Engineer: The target is a bacterial NIPSNAP family protein: MIYEMRTYDVKPGLLAAYLKLFNDVGMPERKPYNNLVGFWFTEFGPLNQVIHIWKWDSLDQRTLLRAELMQNPKWTNNFLPLAMPMLNKMTSVILNPAQFSPLQ

The starting binder is a nanobody: QVQLVESGGGLVQAGGSLRLSCAASGSYFSEGAMGWYRQAPGKQRELVAAISTAGIAIYADSVKGRFTISRDNAKNTVYLQMNSLKPGDTAVYYCNLQRWYPGSEYEYWGQGTQVTVSS

Computed backbone of the complex, before any changes:
């Protein structure tokens, strides 16, 4: 397994709206992939951030399944056009589990 | 080309209501989200509300419960019902149409309509 950690800076005043949109519109389209590890938001430190981790079998699988997601009209027409304007910055990091990690 | 025309702005007393309209004309692409942004003097333009083609609406925290966005897809028109207006709602309100699909992203803006809320 590889893990992808995504960190998004949400514009001030939009964090609650972003979380609701992801819950109501985004997650139903992501749920069939069954690969969310966790979805968090910050309260201290850098404010207005969401951090979410996804597991993948490989980078090739990630490429294939994300291309499939981008062909889903509920994702591309209902989620992305509402979600993307709420964000200031997006980062993604691919993580390999250490030998002692409980997630492998 | 898409042209967006806002209407319904004006002067209103605090606690009052206004309804903004935005009609899309020209070569309109029906797969975009429509929304309202506002810009007060000396501030950055901020999202107020947006609505997808399926009628899914989002709101900034500052207007939630007071403003309602709606959309008439047959008329390519979006509306913003603004209730319980406050002096802090004073801004130029811009209509927006955008699509975030890789390889065919587009974004259009109206010219803006002034909303002034007097105390």
């Amino acid at each position: 397994m590889i893990y992808e950690m995504r960190t998004y800076d949400v514009k001030p005043g939009l964090l609650a709206a972003y979380l609701k949109l992801f819950n109501d519109v985004g997650m139903p389209e992501r749920k069939p992939y069954n690969n969310l590890v966790g979805f968090w938001f910050t309260e201290f430190g850098p404010l207005n951030q969401v951090i979410h981790i996804w597991k993948w079998d490989s980078l090739d699988q990630r490429t294939l399944l994300r291309a499939e997601l981008m062909q889903n009209p509920k994702w591309t027409n209902n989620f992305l056009p509402l979600a993307m304007p709420m964000l200031n910055k997006m980062t993604s990091v691919i993580l390999n589990p250490a030998q002692f990690s409980p997630l492998q | 080309q898409v042209q967006l025309v806002e209407s319904g702005g004006g002067l209103v007393q605090a606690g009052g209501s206004l309804r903004l309209s935005c009609a899309a004309s020209g070569s309109y692409f029906s797969e975009g989200a429509m929304g309202w942004y506002r810009q007060a003097p000396g501030k950055q333009r901020e999202l107020v509300a947006a609505i997808s083609t399926a009628g899914i609406a989002i709101y900034a925290d500052s207007v939630k419960g007071r403003f309602t966005i709606s959309r008439d897809n047959a008329k390519n028109t979006v509306y913003l019902q603004m209730n319980s207006l406050k002096p802090g709602d004073t801004a130029v309100y811009y209509c927006n149409l955008q699509r975030w699909y890789p390889g065919s992203e587009y974004e259009y803006w109206g010219q803006g309509t002034q909303v002034t809320v007097s105390s």

Where do they meet?

Analyst: The site is mostly helical, with a hydrophobic patch formed by target L21, V25, L80, P81, L82, M84, P85 and M86. Numbering is sequential along each chain, with no antibody scheme. All structures and outcomes here are computed, and none is measured.

In the binder's CDR2, S52 hydrogen-bonds to target N78 and joins I56 and I58 around target L82. A33 in CDR1 rests on target P81. In CDR3, Q98 meets target P85, W100 covers L80, P81, M84 and P85, and Y101 and P102 reach target M70. From the framework, L47 touches target L14, and D61 makes a backbone hydrogen bond with target G13.

Engineer: What does I51D/S52I do in CDR2?

Analyst: It is predicted to destabilize the complex severely. Binder I51 only grazes target L82, while S52 bonds to N78, and the mutant has no reliable pose. Crowding at 52 or a charge at the normally inward-facing 51 could be responsible.

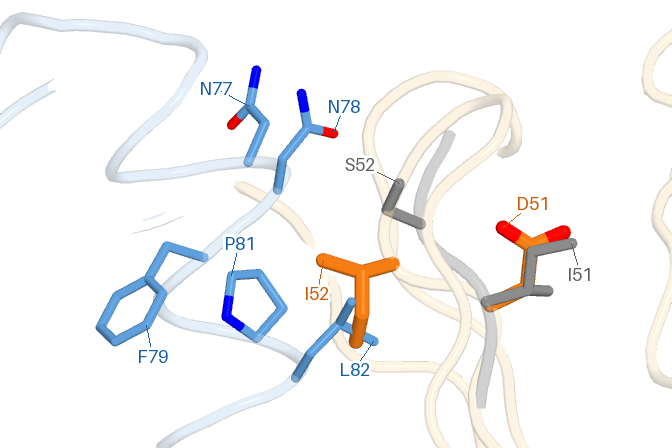
I51D/S52I is overlaid on the earlier pose near target N78 and L82, with old side chains gray, new ones orange and target residues blue. In every panel, a dashed line is a polar contact in that particular model; the description keeps to bonds found in a majority of the models.

Engineer: And S52R/W100Y?

Analyst: Computed binding goes down sharply, and the binder cannot be placed with confidence. Arginine may be too long for serine's spot against target N78 and L82, and tyrosine offers less hydrophobic surface than tryptophan. Their effects cannot be separated.

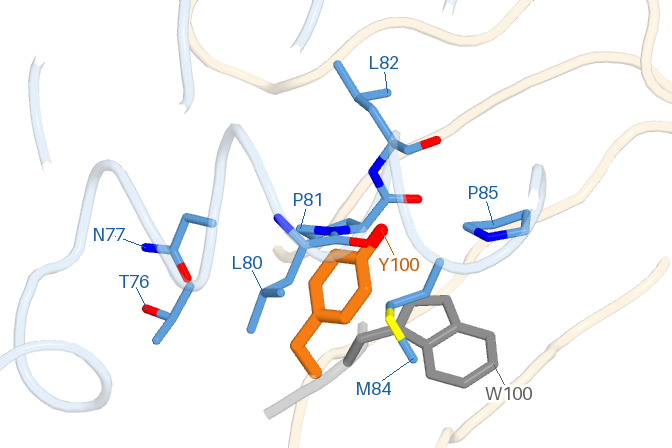
W100Y is overlaid on the earlier pose beside target L80, P81, M84 and P85.

Engineer: What about I56R/W100Y?

Analyst: This mutant is also predicted to destabilize the complex greatly, so the starting design remains the current lead. Binder I56 lies against target V25, N78 and L82, largely nonpolar company that may suit arginine poorly. No dependable pose emerges, and the shared W100Y could account for both losses.

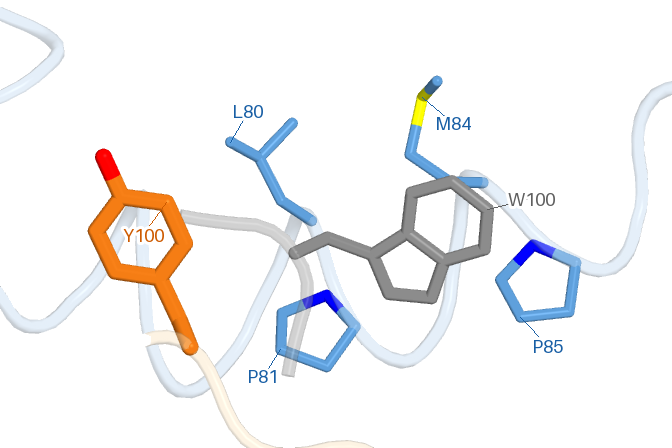
W100Y is superimposed on the earlier pose, facing target L80, P81, M84 and P85.

Engineer: How does S52A fare alone?

Analyst: Computed binding goes up, making this the current lead. Alanine gives up the hydrogen bond to target N78 but stays against L82, and binder E31 gains contact with target N77. A small nonpolar group may fit here better than a hydroxyl, which must shed water to be buried.

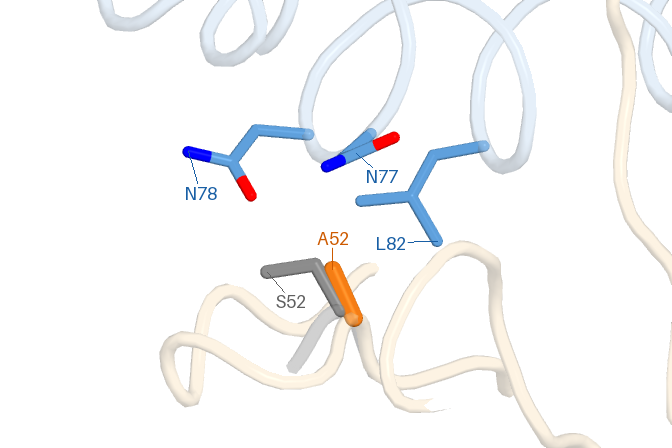
S52A is shown with target N77, N78 and L82.

Engineer: With A52 in place, what does I58F/P102E do?

Analyst: It sends computed binding far down, leaving no trustworthy pose. Binder I58 fits among target L21, L82 and M86, where a rigid ring may be too large. Meanwhile, glutamate puts a charge where P102 meets target M70. Either could matter.

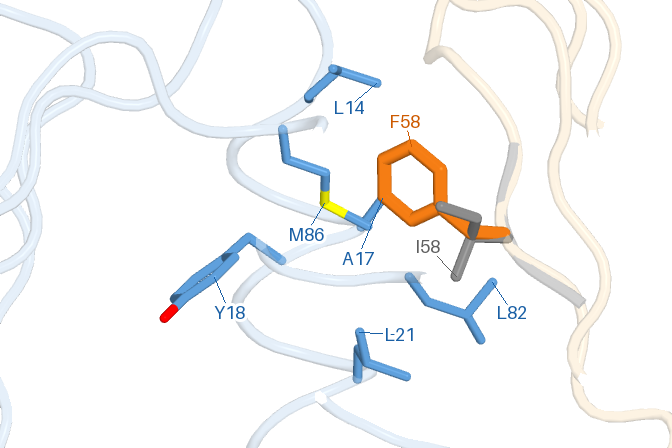
I58F is laid over the earlier pose among target L21, L82 and M86.

Engineer: And A50P/Y101I, across CDR2 and CDR3?

Analyst: Strong destabilization is predicted, with the binding geometry uncertain. In the current lead, A50 barely reaches target L82 and Y101 only brushes M70, so the contacts explain little. Proline might distort the strand leading into CDR2.

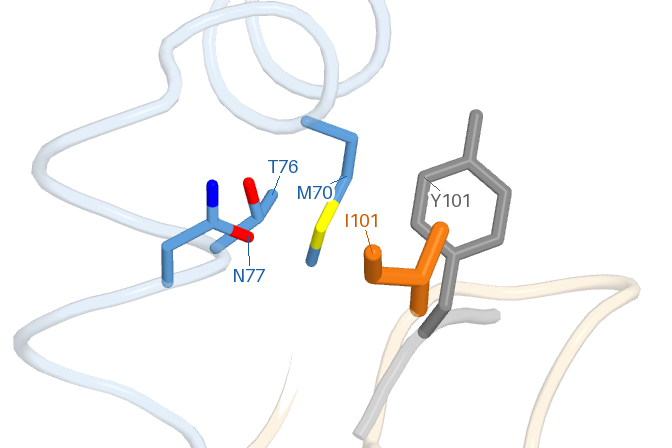
Y101I appears beside target M70, T76 and N77.

Engineer: What happens with I56Y/P102G?

Analyst: The pair is predicted to stabilize the complex and is carried forward. Binder Y56 keeps isoleucine's contact with target V25, trades N78 and L82 for L21 and D24, and hydrogen-bonds to D24. G102 loses proline's contact with target M70. Elsewhere, binder A33, A52 and Q98 pick up target L82, N78 and P81, respectively, while E31 leaves N77. Tyrosine seems suited to a hydrophobic patch with a polar rim, though glycine's flexibility may also contribute.

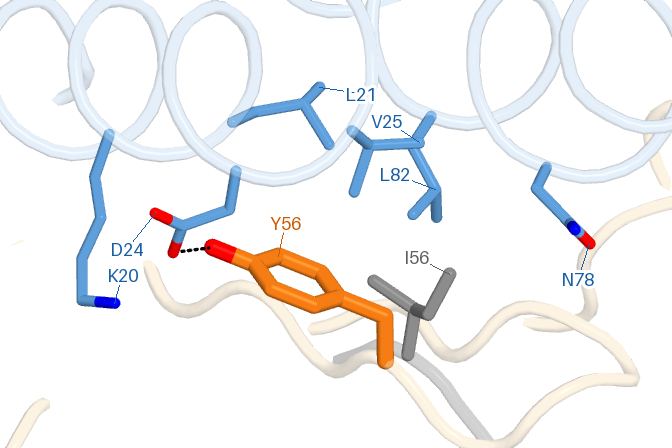
I56Y is shown among target L21, D24, V25, N78 and L82.

Engineer: How about A33V/A52I?

Analyst: Computed binding goes down steeply, and no convincing pose remains. Both binder alanines sit against target L82, with A33 also on P81 and A52 on N78. Branched side chains probably need more room than this close approach allows.

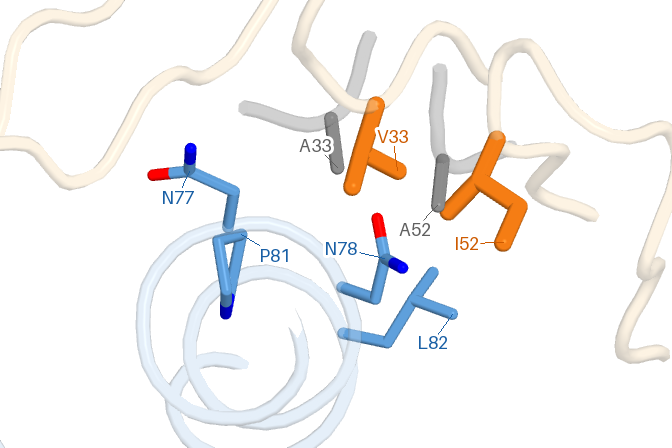
A33V/A52I is drawn with target N78, P81 and L82.

Engineer: What does E31L/A50V give?

Analyst: A large predicted destabilization. Binder E31 and A50 make only glancing contact with target N77 and L82, respectively, and the mutant's placement is unresolved, so the cause is unclear. Valine may crowd the neighbouring interface residues.

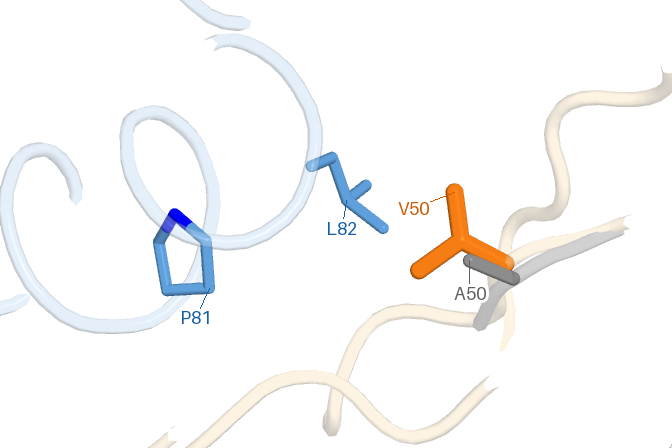
A50V is overlaid on the earlier pose near target P81 and L82.

Engineer: And I51T/Y56K?

Analyst: Computed binding falls a long way, with no reliable pose. Lysine could in principle pair with target D24, but it lacks the ring that binder Y56 lays against L21 and V25. Binder I51 hardly touches the target, so threonine there may instead disturb the support for CDR2.

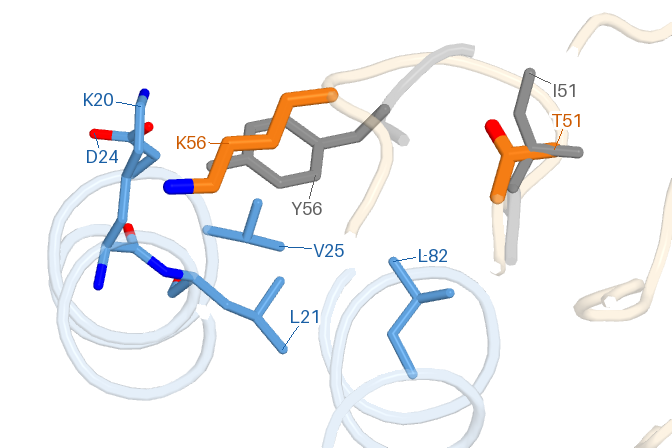
I51T/Y56K is placed on the earlier pose with target L21, D24, V25 and L82.

Engineer: What does G32L do in CDR1?

Analyst: This single substitution is predicted to destabilize the complex greatly. Glycine skims target N77 and P81, whereas leucine finds no lasting contact. Binder I58 gains contact with target L21, but A33 loses L82 and Q98 loses P81. The loop may need glycine's backbone freedom to seat its neighbours.

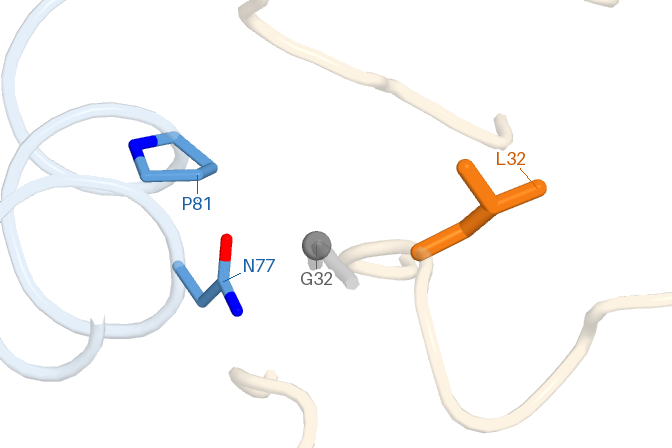
G32L is shown near target N77 and P81.

Engineer: How does A54N/Q98F compare?

Analyst: Computed binding goes up, and the mutant becomes the current lead. Binder N54 rests against target N78, which alanine scarcely reaches. F98 keeps glutamine's contacts with target P81 and P85 and adds M84, a plausible match of an aromatic ring to a nonpolar surface. Binder T53 also gains a hydrogen bond to target N78 and I58 contacts L21, while W100 loses P81. Neither substitution can take the credit alone.

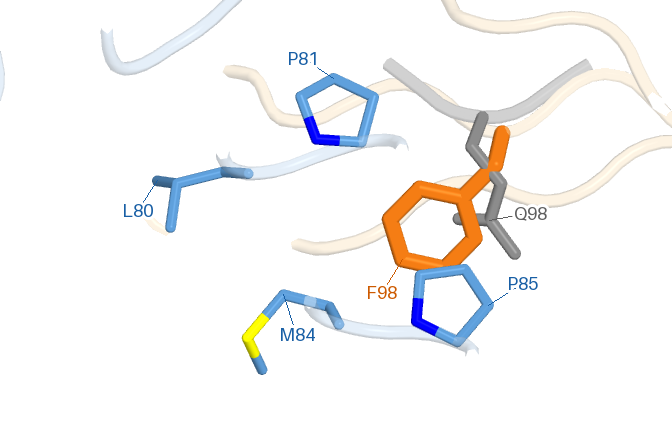
Q98F faces target L80, P81, M84 and P85.

Engineer: What about W100I on that background?

Analyst: Computed binding is essentially unchanged, so W100 stays. Isoleucine keeps the contact with target L80 and loses M84. With binder F98 also covering M84, a large ring at 100 may be dispensable.

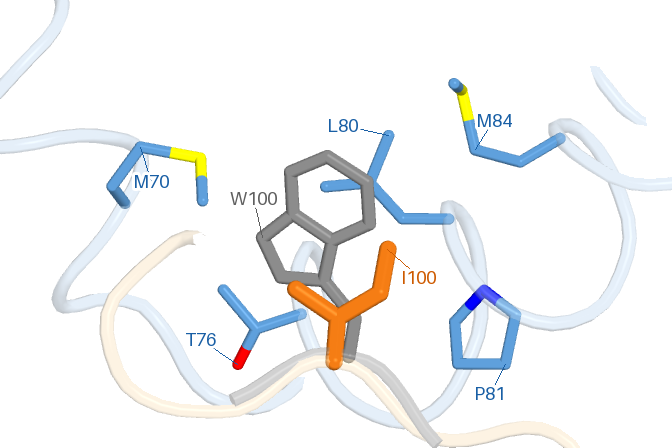
W100I is drawn with target L80, P81 and M84.

Engineer: And I58V/F98L?

Analyst: The predicted effect is about neutral, and the current lead stands. Binder V58 reaches target L21, L82 and M86 just as isoleucine does, while L98 holds P81 and P85 but lets go of M84. Both positions seem to tolerate somewhat smaller hydrophobic side chains.

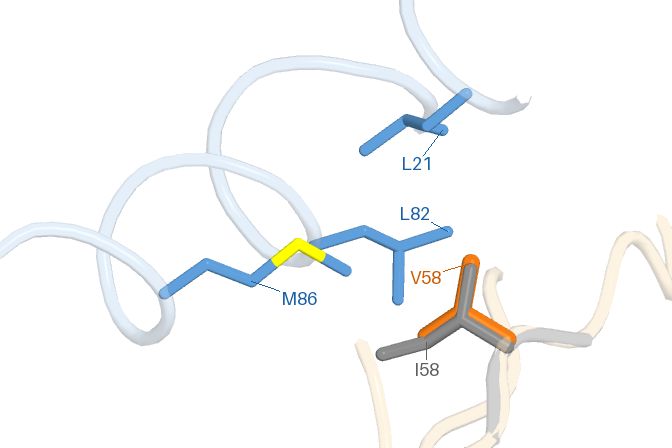
I58V sits among target L21, L82 and M86.

Engineer: What comes of N54D/Y56F?

Analyst: Computed binding holds roughly level, and neither substitution is kept. Binder D54 hydrogen-bonds to target N78, where asparagine simply packs. F56 loses the hydrogen bond to target D24 but still touches L21, D24 and V25 and adds K20, while binder I58 loses L21. The ring may matter more than its hydroxyl, unless the new bond at 54 offsets the loss.

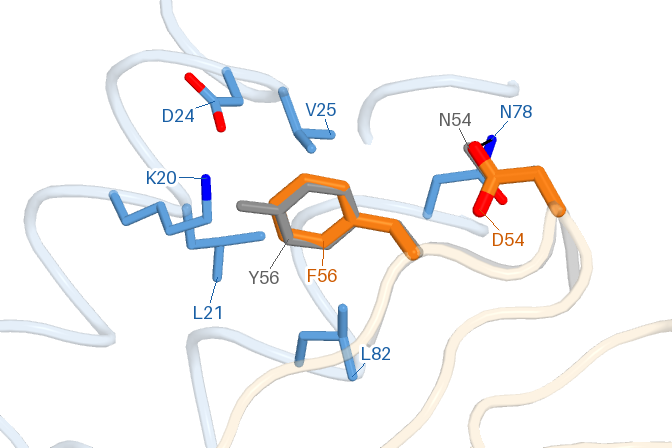
N54D/Y56F appears with target K20, L21, D24, V25 and N78.

Engineer: And N54R/Y56W at the same positions?

Analyst: That combination is predicted to destabilize the complex heavily, and its pose is uncertain. Arginine may not fit where binder N54 meets target N78, and it brings positive charge near target K74. Tryptophan may also overfill tyrosine's place along L21, D24 and V25.

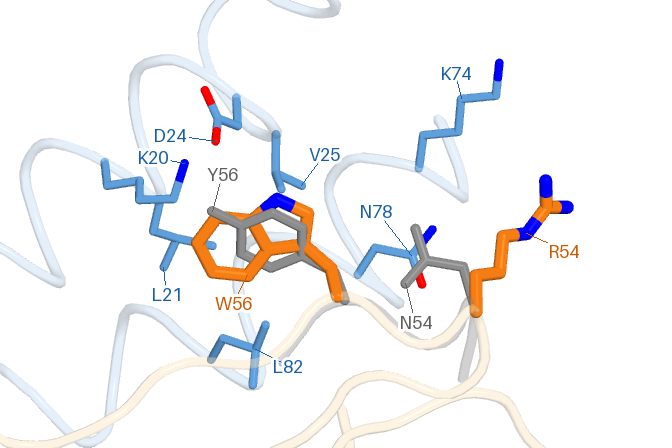
N54R/Y56W is shown with target L21, D24, V25, K74 and N78.

Engineer: What does A33F do?

Analyst: Computed binding goes down drastically, without a credible pose. Binder A33 tucks its methyl group against target P81 and L82, and a phenyl ring there probably holds the surfaces apart. Here the loss can be assigned to position 33 alone.

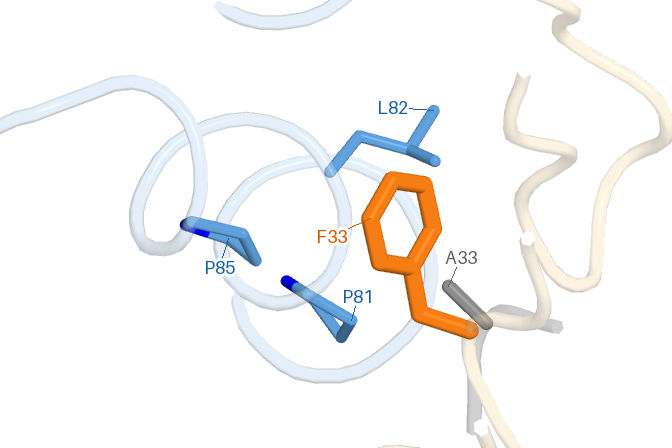
A33F is overlaid on the earlier pose against target P81, L82 and P85.

Engineer: How about A52Q/W100M?

Analyst: The complex is predicted to be far less stable, with no well-defined placement. Binder A52 lies close against target N78 and L82, and W100 covers L80 and M84. Since 100 tolerates isoleucine, crowding by glutamine at 52 is the likelier cause, though it is not isolated.

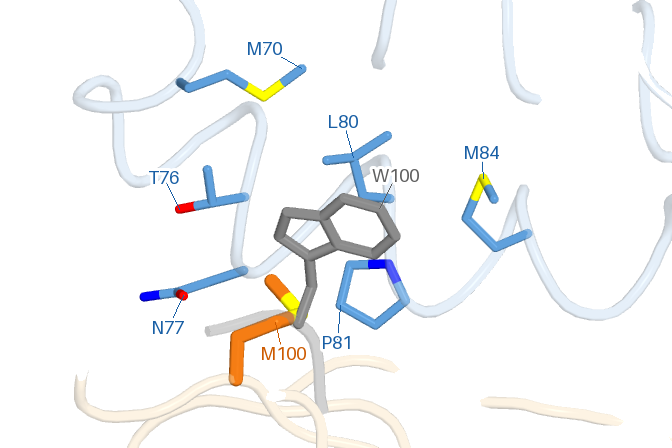
W100M appears near target L80, P81 and M84.

Engineer: Which design comes out best overall?

Analyst: The one carrying S52A/A54N/I56Y/Q98F/P102G, which has a confidently modelled interface and computed binding far above the start: QVQLVESGGGLVQAGGSLRLSCAASGSYFSEGAMGWYRQAPGKQRELVAAIATNGYAIYADSVKGRFTISRDNAKNTVYLQMNSLKPGDTAVYYCNLFRWYGGSEYEYWGQGTQVTVSS

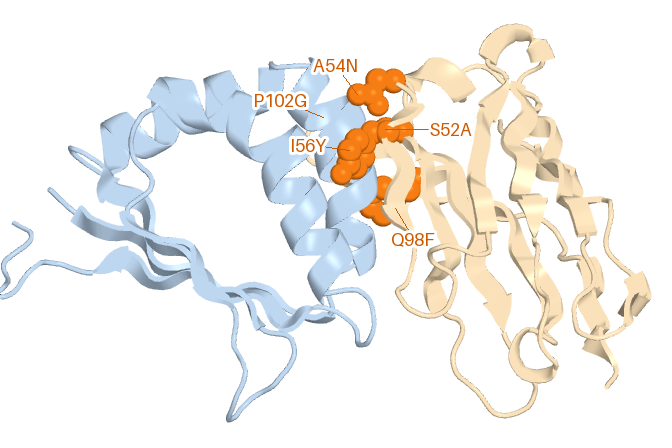
The whole final complex shows the target in pale blue and the binder in pale orange, with side chains that differ from the start as orange spheres.

Engineer: So what does this target want from a binder?

Analyst: The predictions favor small residues against target P81 and L82, surrounded by larger hydrophobic ones. That means alanine at binder 33 and 52, with glycine kept at 32. Binder 56 suits tyrosine along target L21, D24 and V25, with phenylalanine comparable when paired with D54. Isoleucine or valine at binder 58 covers target L21, L82 and M86, phenylalanine or leucine at 98 covers P81 and P85, and tryptophan or isoleucine at 100 covers L80.

On the polar side, the favored design meets target N78 with binder T53 and N54. It also retains the framework contacts of D61 with target G13 and L47 with target L14, though no mutant probes them.

The predictions argue most directly against bulk at binder 32 and 33. Large residues at 52, positive charge at 56 and substitutions at 50 or 51 also look worth avoiding, although that evidence comes only from paired changes.